Q: The target is a GntR family transcriptional regulator from Lachnospiraceae, and each chain is numbered sequentially.

Target sequence: MAVINYRDARPIYEQIADHYKQLILSGVMQEDEQMPSVRALAVELATNPNTIQKAYAELTREGFMYTVKGKGNFVAGNPNLMDRKKDELKNRLSEIRKEGAQLGIDMDALWAQTREDN

Starting nanobody: QVQLQESGGGLVQAGGSLRLSCAASGRYFFILSMGWFRQAPGTEREFVAAIYTISGSTYYADSVKGRFTISIDKAKNTVYLQMNSLKPEDTAVYYCAASYGLRVEKRPHYWGQGTQVTVSS

The predicted pose of the binder on its target:
């Protein structure tokens, strides 16, 4: 059985997008596989096509999917997935460094401590 | 990972009926569709029937249309294949399949172990 949700505070389109991201990152869905059309998936999930379009737009923006005009949407086997993950991690580190600096913390010293902890 | 457990295969005379079951278990995020394929010795595995797990929409190969009915019990996560008016040509190993996020007839991601159906004349 599929355990999708539960407590959800998240919009439906985010849940759909996250589902496909997990399938792609795990290797279950492979590069260049064709995604269901927006209309077909909306029918099968009993949701609004605009919700599916929004999920697919998020997948495309994040490098998980690409569109071929006249043919549809496809899974990206994209080296950009690693680059995107690196950029996301860099942004998180930047926010952490800003917070520490505002508190007067020596962030370079703090970082060195994380390496000693494993 | 999904685990697919098939049951209901066996020996039956032409014109008879069998009902196959496929129970899905394990941790999954999104099984969009499930279905049945079959393979006779010396042939390629061929599509038989599919069902979408939420909408209940069904699809059949031309060779079984009108004789086979696929259905789902969502509460048990179990898909059934009711096979009526069986012919010797239906003899094969029947495989349950599931697809995460895609249509199972286009991209089956997971397979059961198969169950033998033998139709004697």
């Amino acid at each position: 059985m599929a355990v999708i949700n539960y407590r959800d505070a998240r919009p439906i389109y985010e849940q759909i997008a996250d589902h496909y991201k997990q399938l792609i990152l795990s290797g279950v869905m492979q590069e260049d596989e064709q995604m269901p059309s927006v209309r077909a998936l909306a029918v099968e999930l009993a949701t609004n096509p605009n919700t599916i379009q929004k999920a697919y737009a998020e997948l495309t923006r994040e490098g998980f999917m690409y569109t071929v005009k006249g043919k549809g949407n496809f899974v990206a086997g994209n080296p950009n997935l690693m680059d995107r993950k690196k950029d996301e991690l860099k942004n998180r580190l930047s926010e952490i460094r800003k917070e520490g600096a505002q508190l007067g913390i020596d962030m370079d010293a703090l970082w060195a401590q994380t390496r000693e902890d494993n | 990972q999904v685990q697919l457990q098939e049951s209901g295969g066996g020996l039956v005379q032409a014109g008879g009926s069998l009902r196959l079951s496929c129970a899905a278990s394990g941790r999954y995020f999104f099984i969009l569709s499930m279905g049945w394929f079959r393979q006779a010795p010396g042939t390629e595995r061929e599509f038989v029937a599919a069902i979408y797990t939420i909408s209940g929409s069904t699809y059949y190969a031309d060779s079984v249309k009108g004789r086979f009915t696929i259905s789902i019990d969502k509460a048990k996560n179990t898909v059934y294949l009711q096979m009526n008016s069986l012919k010797p040509e239906d003899t094969a190993v029947y495989y349950c399949a599931a697809s995460y996020g895609l249509r199972v007839e286009k991209r089956p991601h997971y397979w059961g172990q198969g169950t033998q159906v033998t139709v004697s004349s």

A: The structures and binding effects that follow are computed predictions, and experiments might show something different.

Q: What does F30D do in the nanobody's CDR1?

A: It is predicted to be deleterious. Phe30 rests against the target's His19, Tyr20 and Leu45, whereas the aspartate design has no reliable binding pose. A charged side chain probably suits this largely nonpolar patch poorly. The starting sequence remains the template.

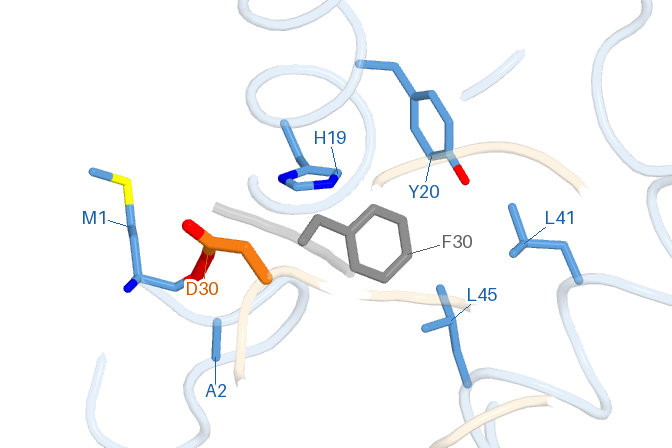
F30D near target Met1, Ala2, His19, Tyr20, Leu41 and Leu45, with the old side chain gray, the new one orange and target residues blue. Here and below, any dashes link polar atoms that lie close in one sampled model; the description keeps to bonds found in a majority of the models.

Q: What about G26S, also in CDR1?

A: The predicted effect is neutral. Neither glycine nor serine makes lasting contact with the target, so the template stays as it is.

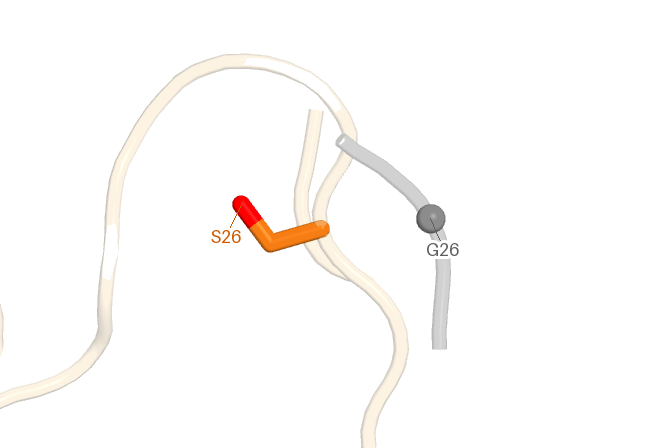
G26S, with no target residue close enough to draw.

Q: And R27K, next door?

A: This substitution is predicted to be tolerated but is not kept. It preserves the positive charge, and neither side chain consistently reaches the target.

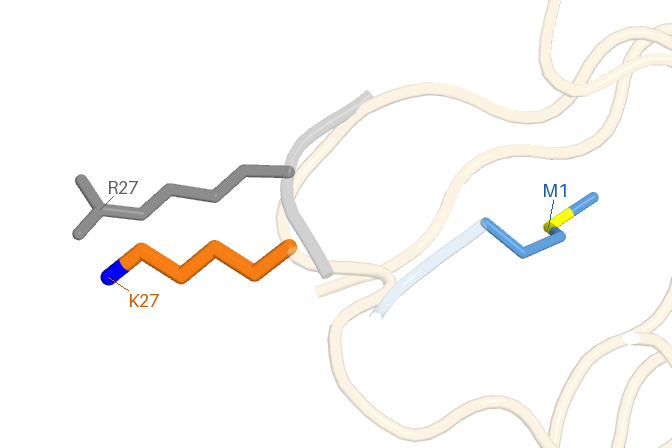
R27K beside target Met1.

Q: How does I54V fare in CDR2?

A: The predicted effect is positive, and this design becomes the template. Ile54 lies against the target's Glu44 and Leu45; the smaller valine keeps Leu45 and trades Glu44 for Val3. Elsewhere, binder Phe30 reaches target Leu23, binder Leu32 reaches Leu45 and binder Tyr59 hydrogen-bonds to Glu44, while binder Asn77 leaves Met1. Removing a little bulk may let the surrounding residues fit better.

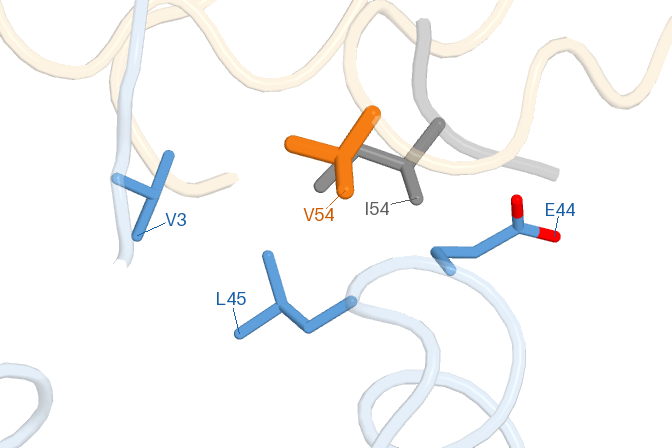
I54V with target Val3, Glu44 and Leu45.

Q: What happens with V54G, which removes that side chain?

A: It is predicted to be beneficial and is carried forward. Valine's packing against target Val3 and Leu45 disappears, the pose shifts, and the backbones of binder Gly54 and Ser55 both hydrogen-bond to target Glu44. Binder Phe30 exchanges Tyr20 and Leu23 for Ile16, and binder Leu32 exchanges Leu45 for Pro36. Glycine plausibly lets the loop's main chain approach the glutamate.

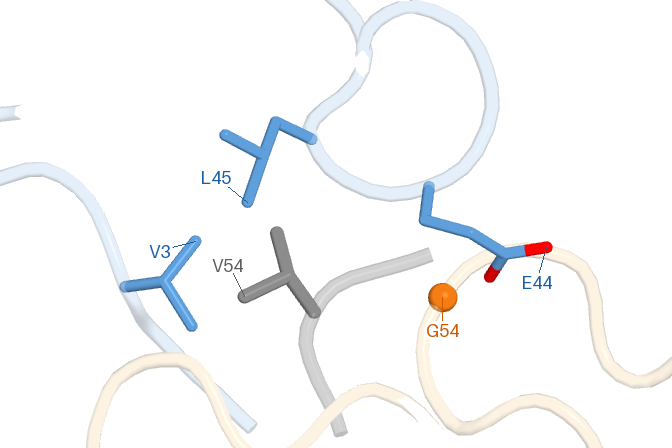
V54G with target Val3, Glu44 and Leu45.

Q: What does Y52H do in the same loop?

A: The design is predicted to be neutral, leaving the template unchanged. Like tyrosine, histidine lies against target Glu44, and it adds a hydrogen bond there. Binder Leu102 also moves from target Ala40 to Glu44. CDR2 already bonds to this glutamate, so another partner may add little.

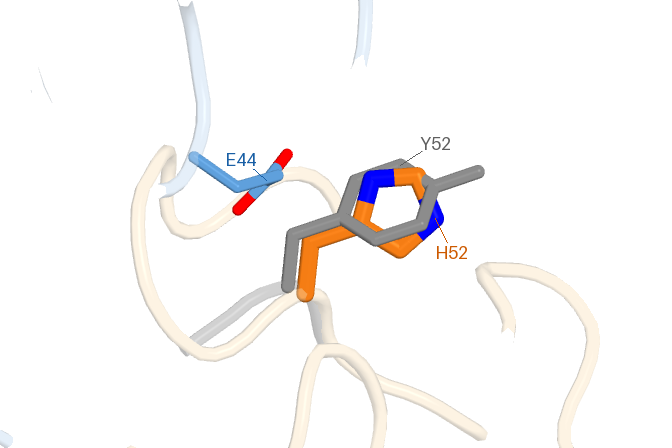
Y52H beside target Glu44.

Q: Back in CDR1, what comes of Y28L?

A: It is predicted to be tolerated, though it is not adopted. Leucine takes over tyrosine's contact with target Met1, while binder Leu102 loses Ala40. The aromatic ring appears dispensable.

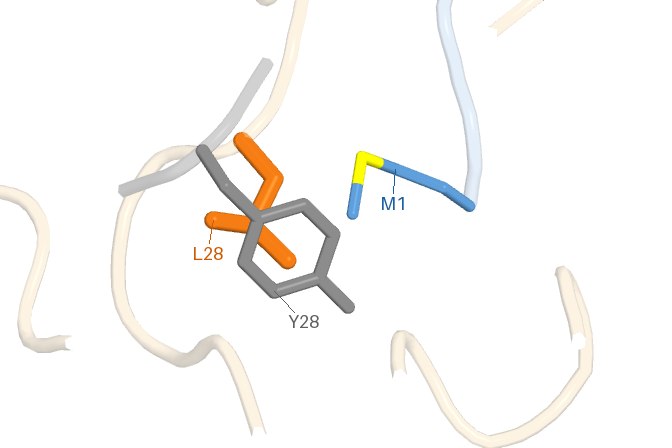
Y28L beside target Met1.

Q: And Y28E at the same position?

A: The predicted effect is again neutral, and Tyr28 stays. Glutamate only grazes target Met1, which suggests that tyrosine's packing against it contributes little.

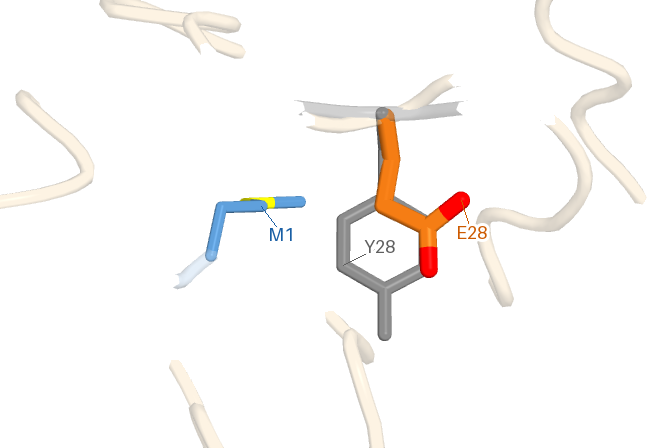
Y28E beside target Met1.

Q: What does G54F do in CDR2?

A: It is predicted to be severely damaging, so the template keeps glycine. Phenylalanine presses against target Glu44 and Leu45, but the backbone hydrogen bond from position 54 to Glu44 is gone. In CDR3, binder Arg107 loses its hydrogen bond to the backbone of target Val28, while binder Tyr110 gains contact with that valine. The ring may be too bulky for the way the loop sits.

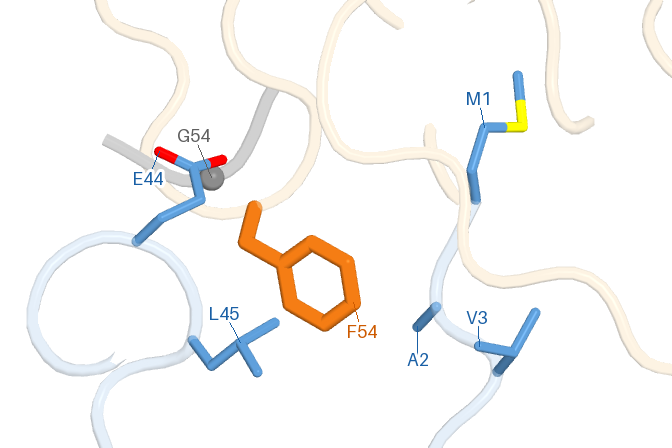
G54F with target Met1, Ala2, Val3, Glu44 and Leu45.

Q: How about G54Y?

A: The predicted effect is strongly negative, and it too is discarded. Tyrosine contacts target Ala40, Val43 and Glu44 and retains glycine's backbone bond to Glu44, so that bond alone is not enough. The neighbours rearrange: binder Tyr52 loses Glu44, binder Thr53 loses Met1, binder Leu32 moves from Leu41 to Glu44, and binder Phe30 gains Tyr20 and Leu41. Bulk at position 54 seems to disturb the surrounding fit.

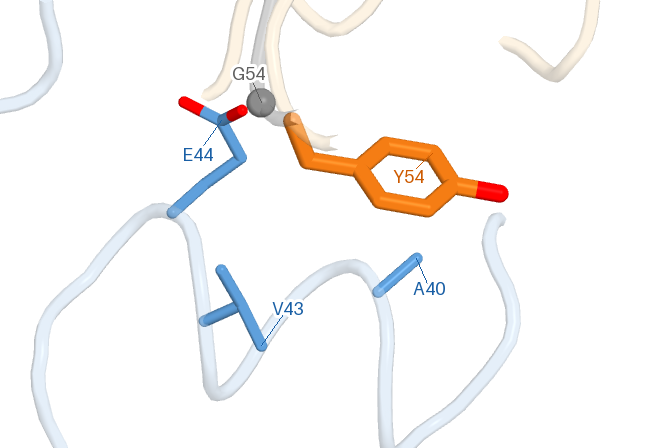
G54Y with target Ala40, Val43 and Glu44, the old binder overlaid on the new pose.

Q: What is the effect of L32I in CDR1?

A: It is predicted to be neutral and is not kept. Isoleucine preserves leucine's contacts with target Pro36 and Leu41 and also touches Glu44. Either branched hydrocarbon appears to suit this spot.

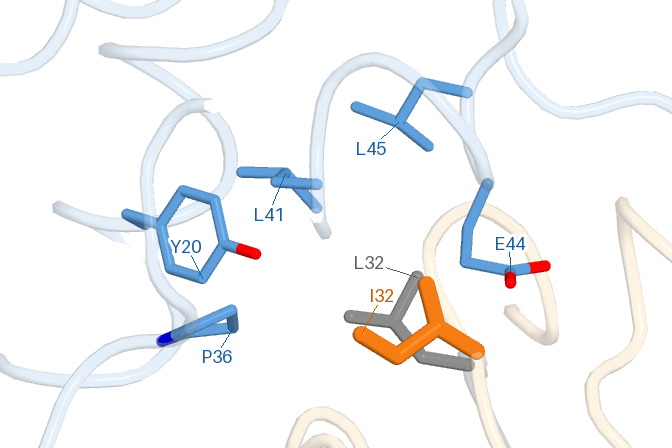
L32I with target Tyr20, Pro36, Leu41, Glu44 and Leu45.

Q: What does F30L do?

A: This substitution is predicted to be advantageous and joins Gly54 in the template. Phe30 touches target Val3, Ile16, His19 and Leu45; leucine keeps the latter pair, gives up Val3 and Ile16, and picks up Tyr20. Binder Phe29 gains target His19 as binder Tyr100 loses it, and binder Ala24 reaches Met1. Given the result with aspartate, the patch seems to want a hydrophobic residue, with leucine's smaller shape fitting better than a ring.

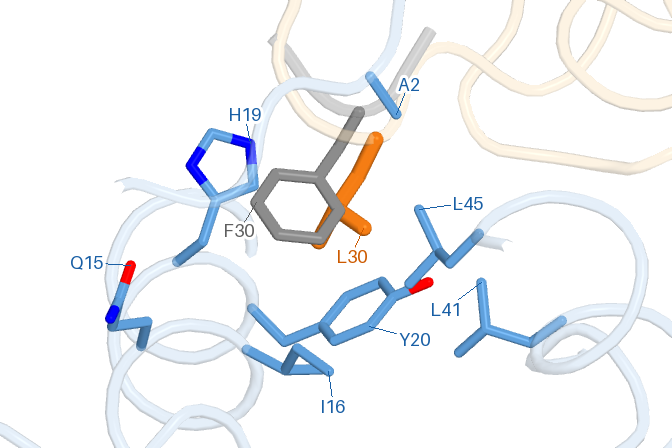
F30L with target Ala2, Gln15, Ile16, His19, Tyr20, Leu41 and Leu45.

Q: And F29R, just before it?

A: The predicted effect is negative, so Phe29 is retained. Its ring sits against target Val3, Ile4 and His19, whereas arginine merely brushes Ala2, Val3, Asn5 and His19. Binder Ala24 also loses Met1. A flexible, charged side chain probably cannot replace the ring's nonpolar packing.

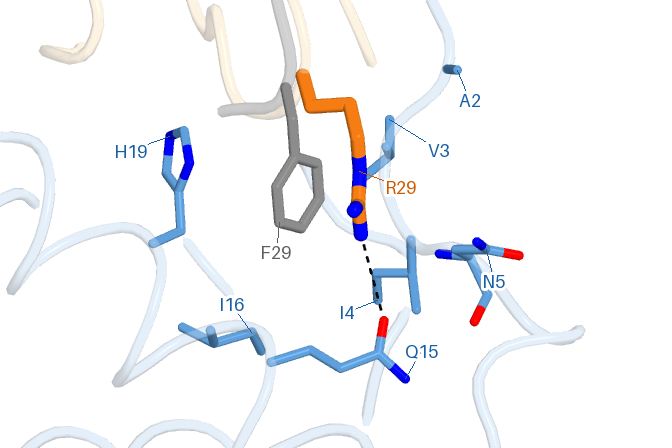
F29R with target Ala2, Val3, Ile4, Asn5, Gln15, Ile16 and His19.

Q: How does Y28T fare?

A: It is predicted to be beneficial and enters the template. Where tyrosine simply leans on target Met1, Thr28 hydrogen-bonds to the Met1 backbone through both its side chain and its main chain. Binder Leu30 also forms a main-chain bond with Met1 and reaches Ile16, while binder Ala24 loses Met1. A short hydroxyl-bearing side chain may help CDR1 pair with the start of the target chain in a way leucine and glutamate do not.

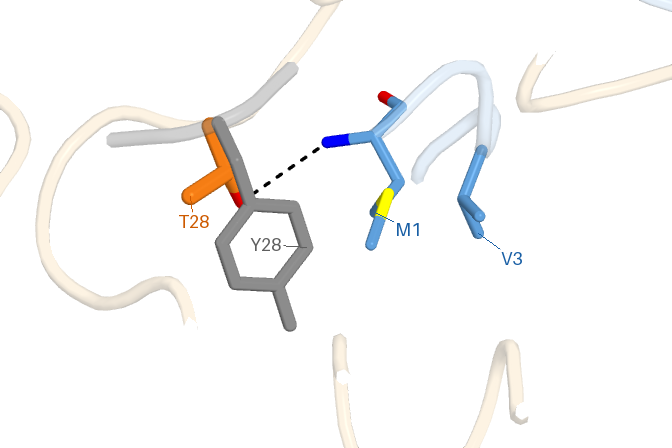
Y28T with target Met1 and Val3.

Q: What does G54F do on this template?

A: It is predicted to be deleterious, though less severely than before, and Gly54 stays. This time phenylalanine keeps the backbone bond to target Glu44 and lies against Val3, Glu44 and Leu45. However, binder Thr28 and Leu30 lose their hydrogen bonds to Met1. New contacts from binder Ile31 and Asn77 to Met1, and from binder Tyr100 to His19, apparently fail to compensate. The ring may unsettle the target's N-terminus.

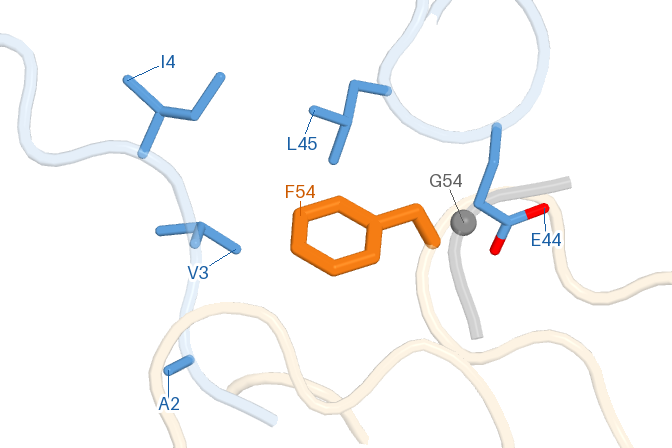
G54F with target Ala2, Val3, Ile4, Glu44 and Leu45.

Q: In CDR3, what about Y100F?

A: The predicted effect is neutral, and the template keeps tyrosine. Both rings rest on target Leu23 and Val28, although binder Leu30 loses Ile16 in this design. The hydroxyl seems unnecessary for this hydrophobic contact.

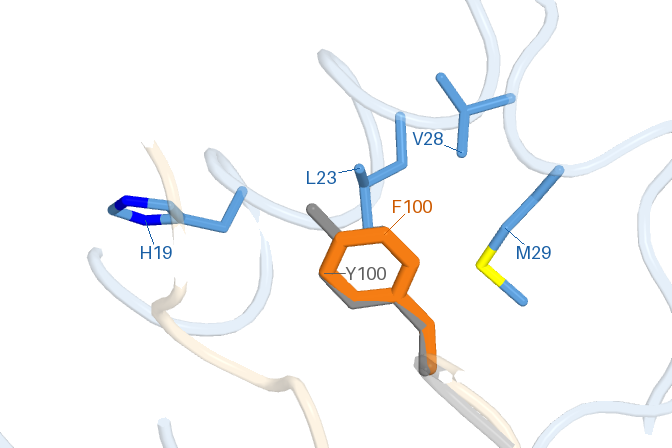
Y100F with target His19, Leu23, Val28 and Met29.

Q: How does L32I behave with Thr28 and Leu30 present?

A: It is predicted to be tolerated, as before, and is not adopted. Isoleucine again adds target Glu44 to leucine's contacts with Pro36 and Leu41. Binder Thr28 swaps its main-chain bond with Met1 for packing, binder Asn77 bonds to the Met1 backbone, and binder Phe29 gains Ile4. Some rearrangement around Met1 therefore seems to cost little.

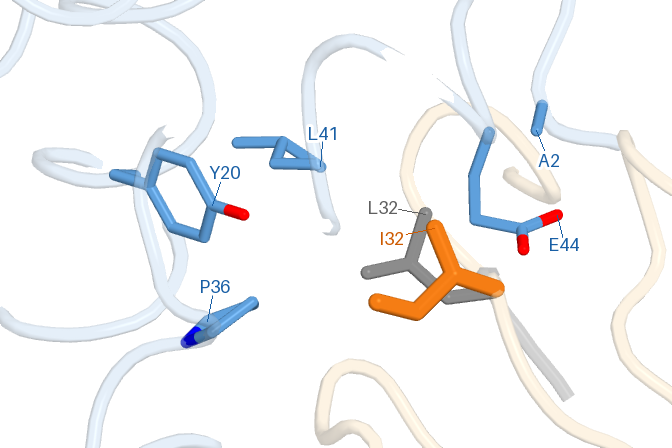
L32I with target Ala2, Tyr20, Pro36, Leu41 and Glu44.

Q: What does Y52R do in CDR2?

A: The design is predicted to be neutral, so Tyr52 remains. Arginine keeps the contact with target Glu44 and adds a salt bridge. Meanwhile, binder Phe29 loses a backbone hydrogen bond to His19, binder Leu30 loses Ile16, and binder Thr28 gains packing against Met1. The losses may offset the salt bridge, or, as with histidine, further bonding to Glu44 may simply offer little.

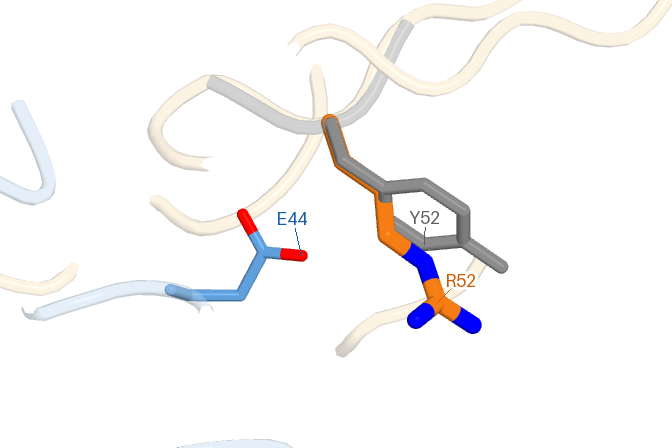
Y52R beside target Glu44.

Q: And S57N, further along CDR2?

A: Its predicted effect is neutral, and the template is unchanged. Neither serine nor asparagine stays in contact with the target.

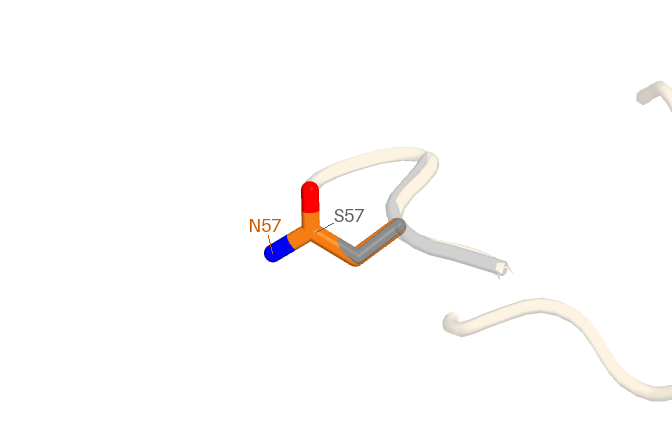
S57N, with no target residue near enough to show.

Q: Which design comes out best overall?

A: The one carrying Y28T, F30L and I54G, the last reached by way of valine. It is predicted to bind far better than the starting nanobody, and its interface is modelled with confidence.

Final nanobody: QVQLQESGGGLVQAGGSLRLSCAASGRTFLILSMGWFRQAPGTEREFVAAIYTGSGSTYYADSVKGRFTISIDKAKNTVYLQMNSLKPEDTAVYYCAASYGLRVEKRPHYWGQGTQVTVSS

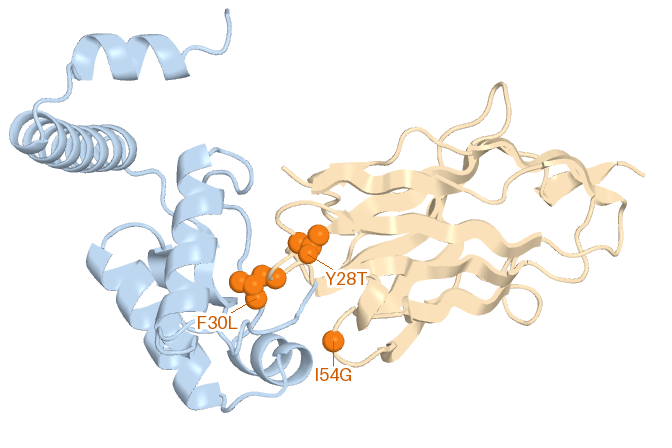
The final complex, with the target pale blue, the binder pale orange and side chains that differ from the start as orange spheres.

Q: What does this target want from a binder?

A: The predictions favor a CDR1 that combines backbone pairing with hydrophobic packing. Binder Thr28, Leu30 and Ile31 hydrogen-bond to the main chain of target Met1 or Ala2, with threonine the preferred residue among those tried at 28. Position 29 does better with phenylalanine than arginine against target Val3 and His19. Position 30 favors leucine against the target's helical Ile16, His19, Tyr20 and Leu45, and position 32 accepts leucine or isoleucine against Pro36 and Leu41.

In CDR2, the predictions favor glycine at 54, which joins Ser55 in hydrogen-bonding to target Glu44. Tyrosine, histidine and arginine serve about equally at 52. In CDR3, either tyrosine or phenylalanine at 100 covers target Leu23 and Val28. Binder Leu102 meets target Pro36 and Ala40, and binder Arg107 and His109 engage Glu33 and Val28, though these positions are not varied.

The substitutions to avoid, on these predictions, are aromatic rings at 54, aspartate at 30 and arginine at 29. Little is expected from conservative changes at 26, 27 or 57, which make no lasting contact with the target.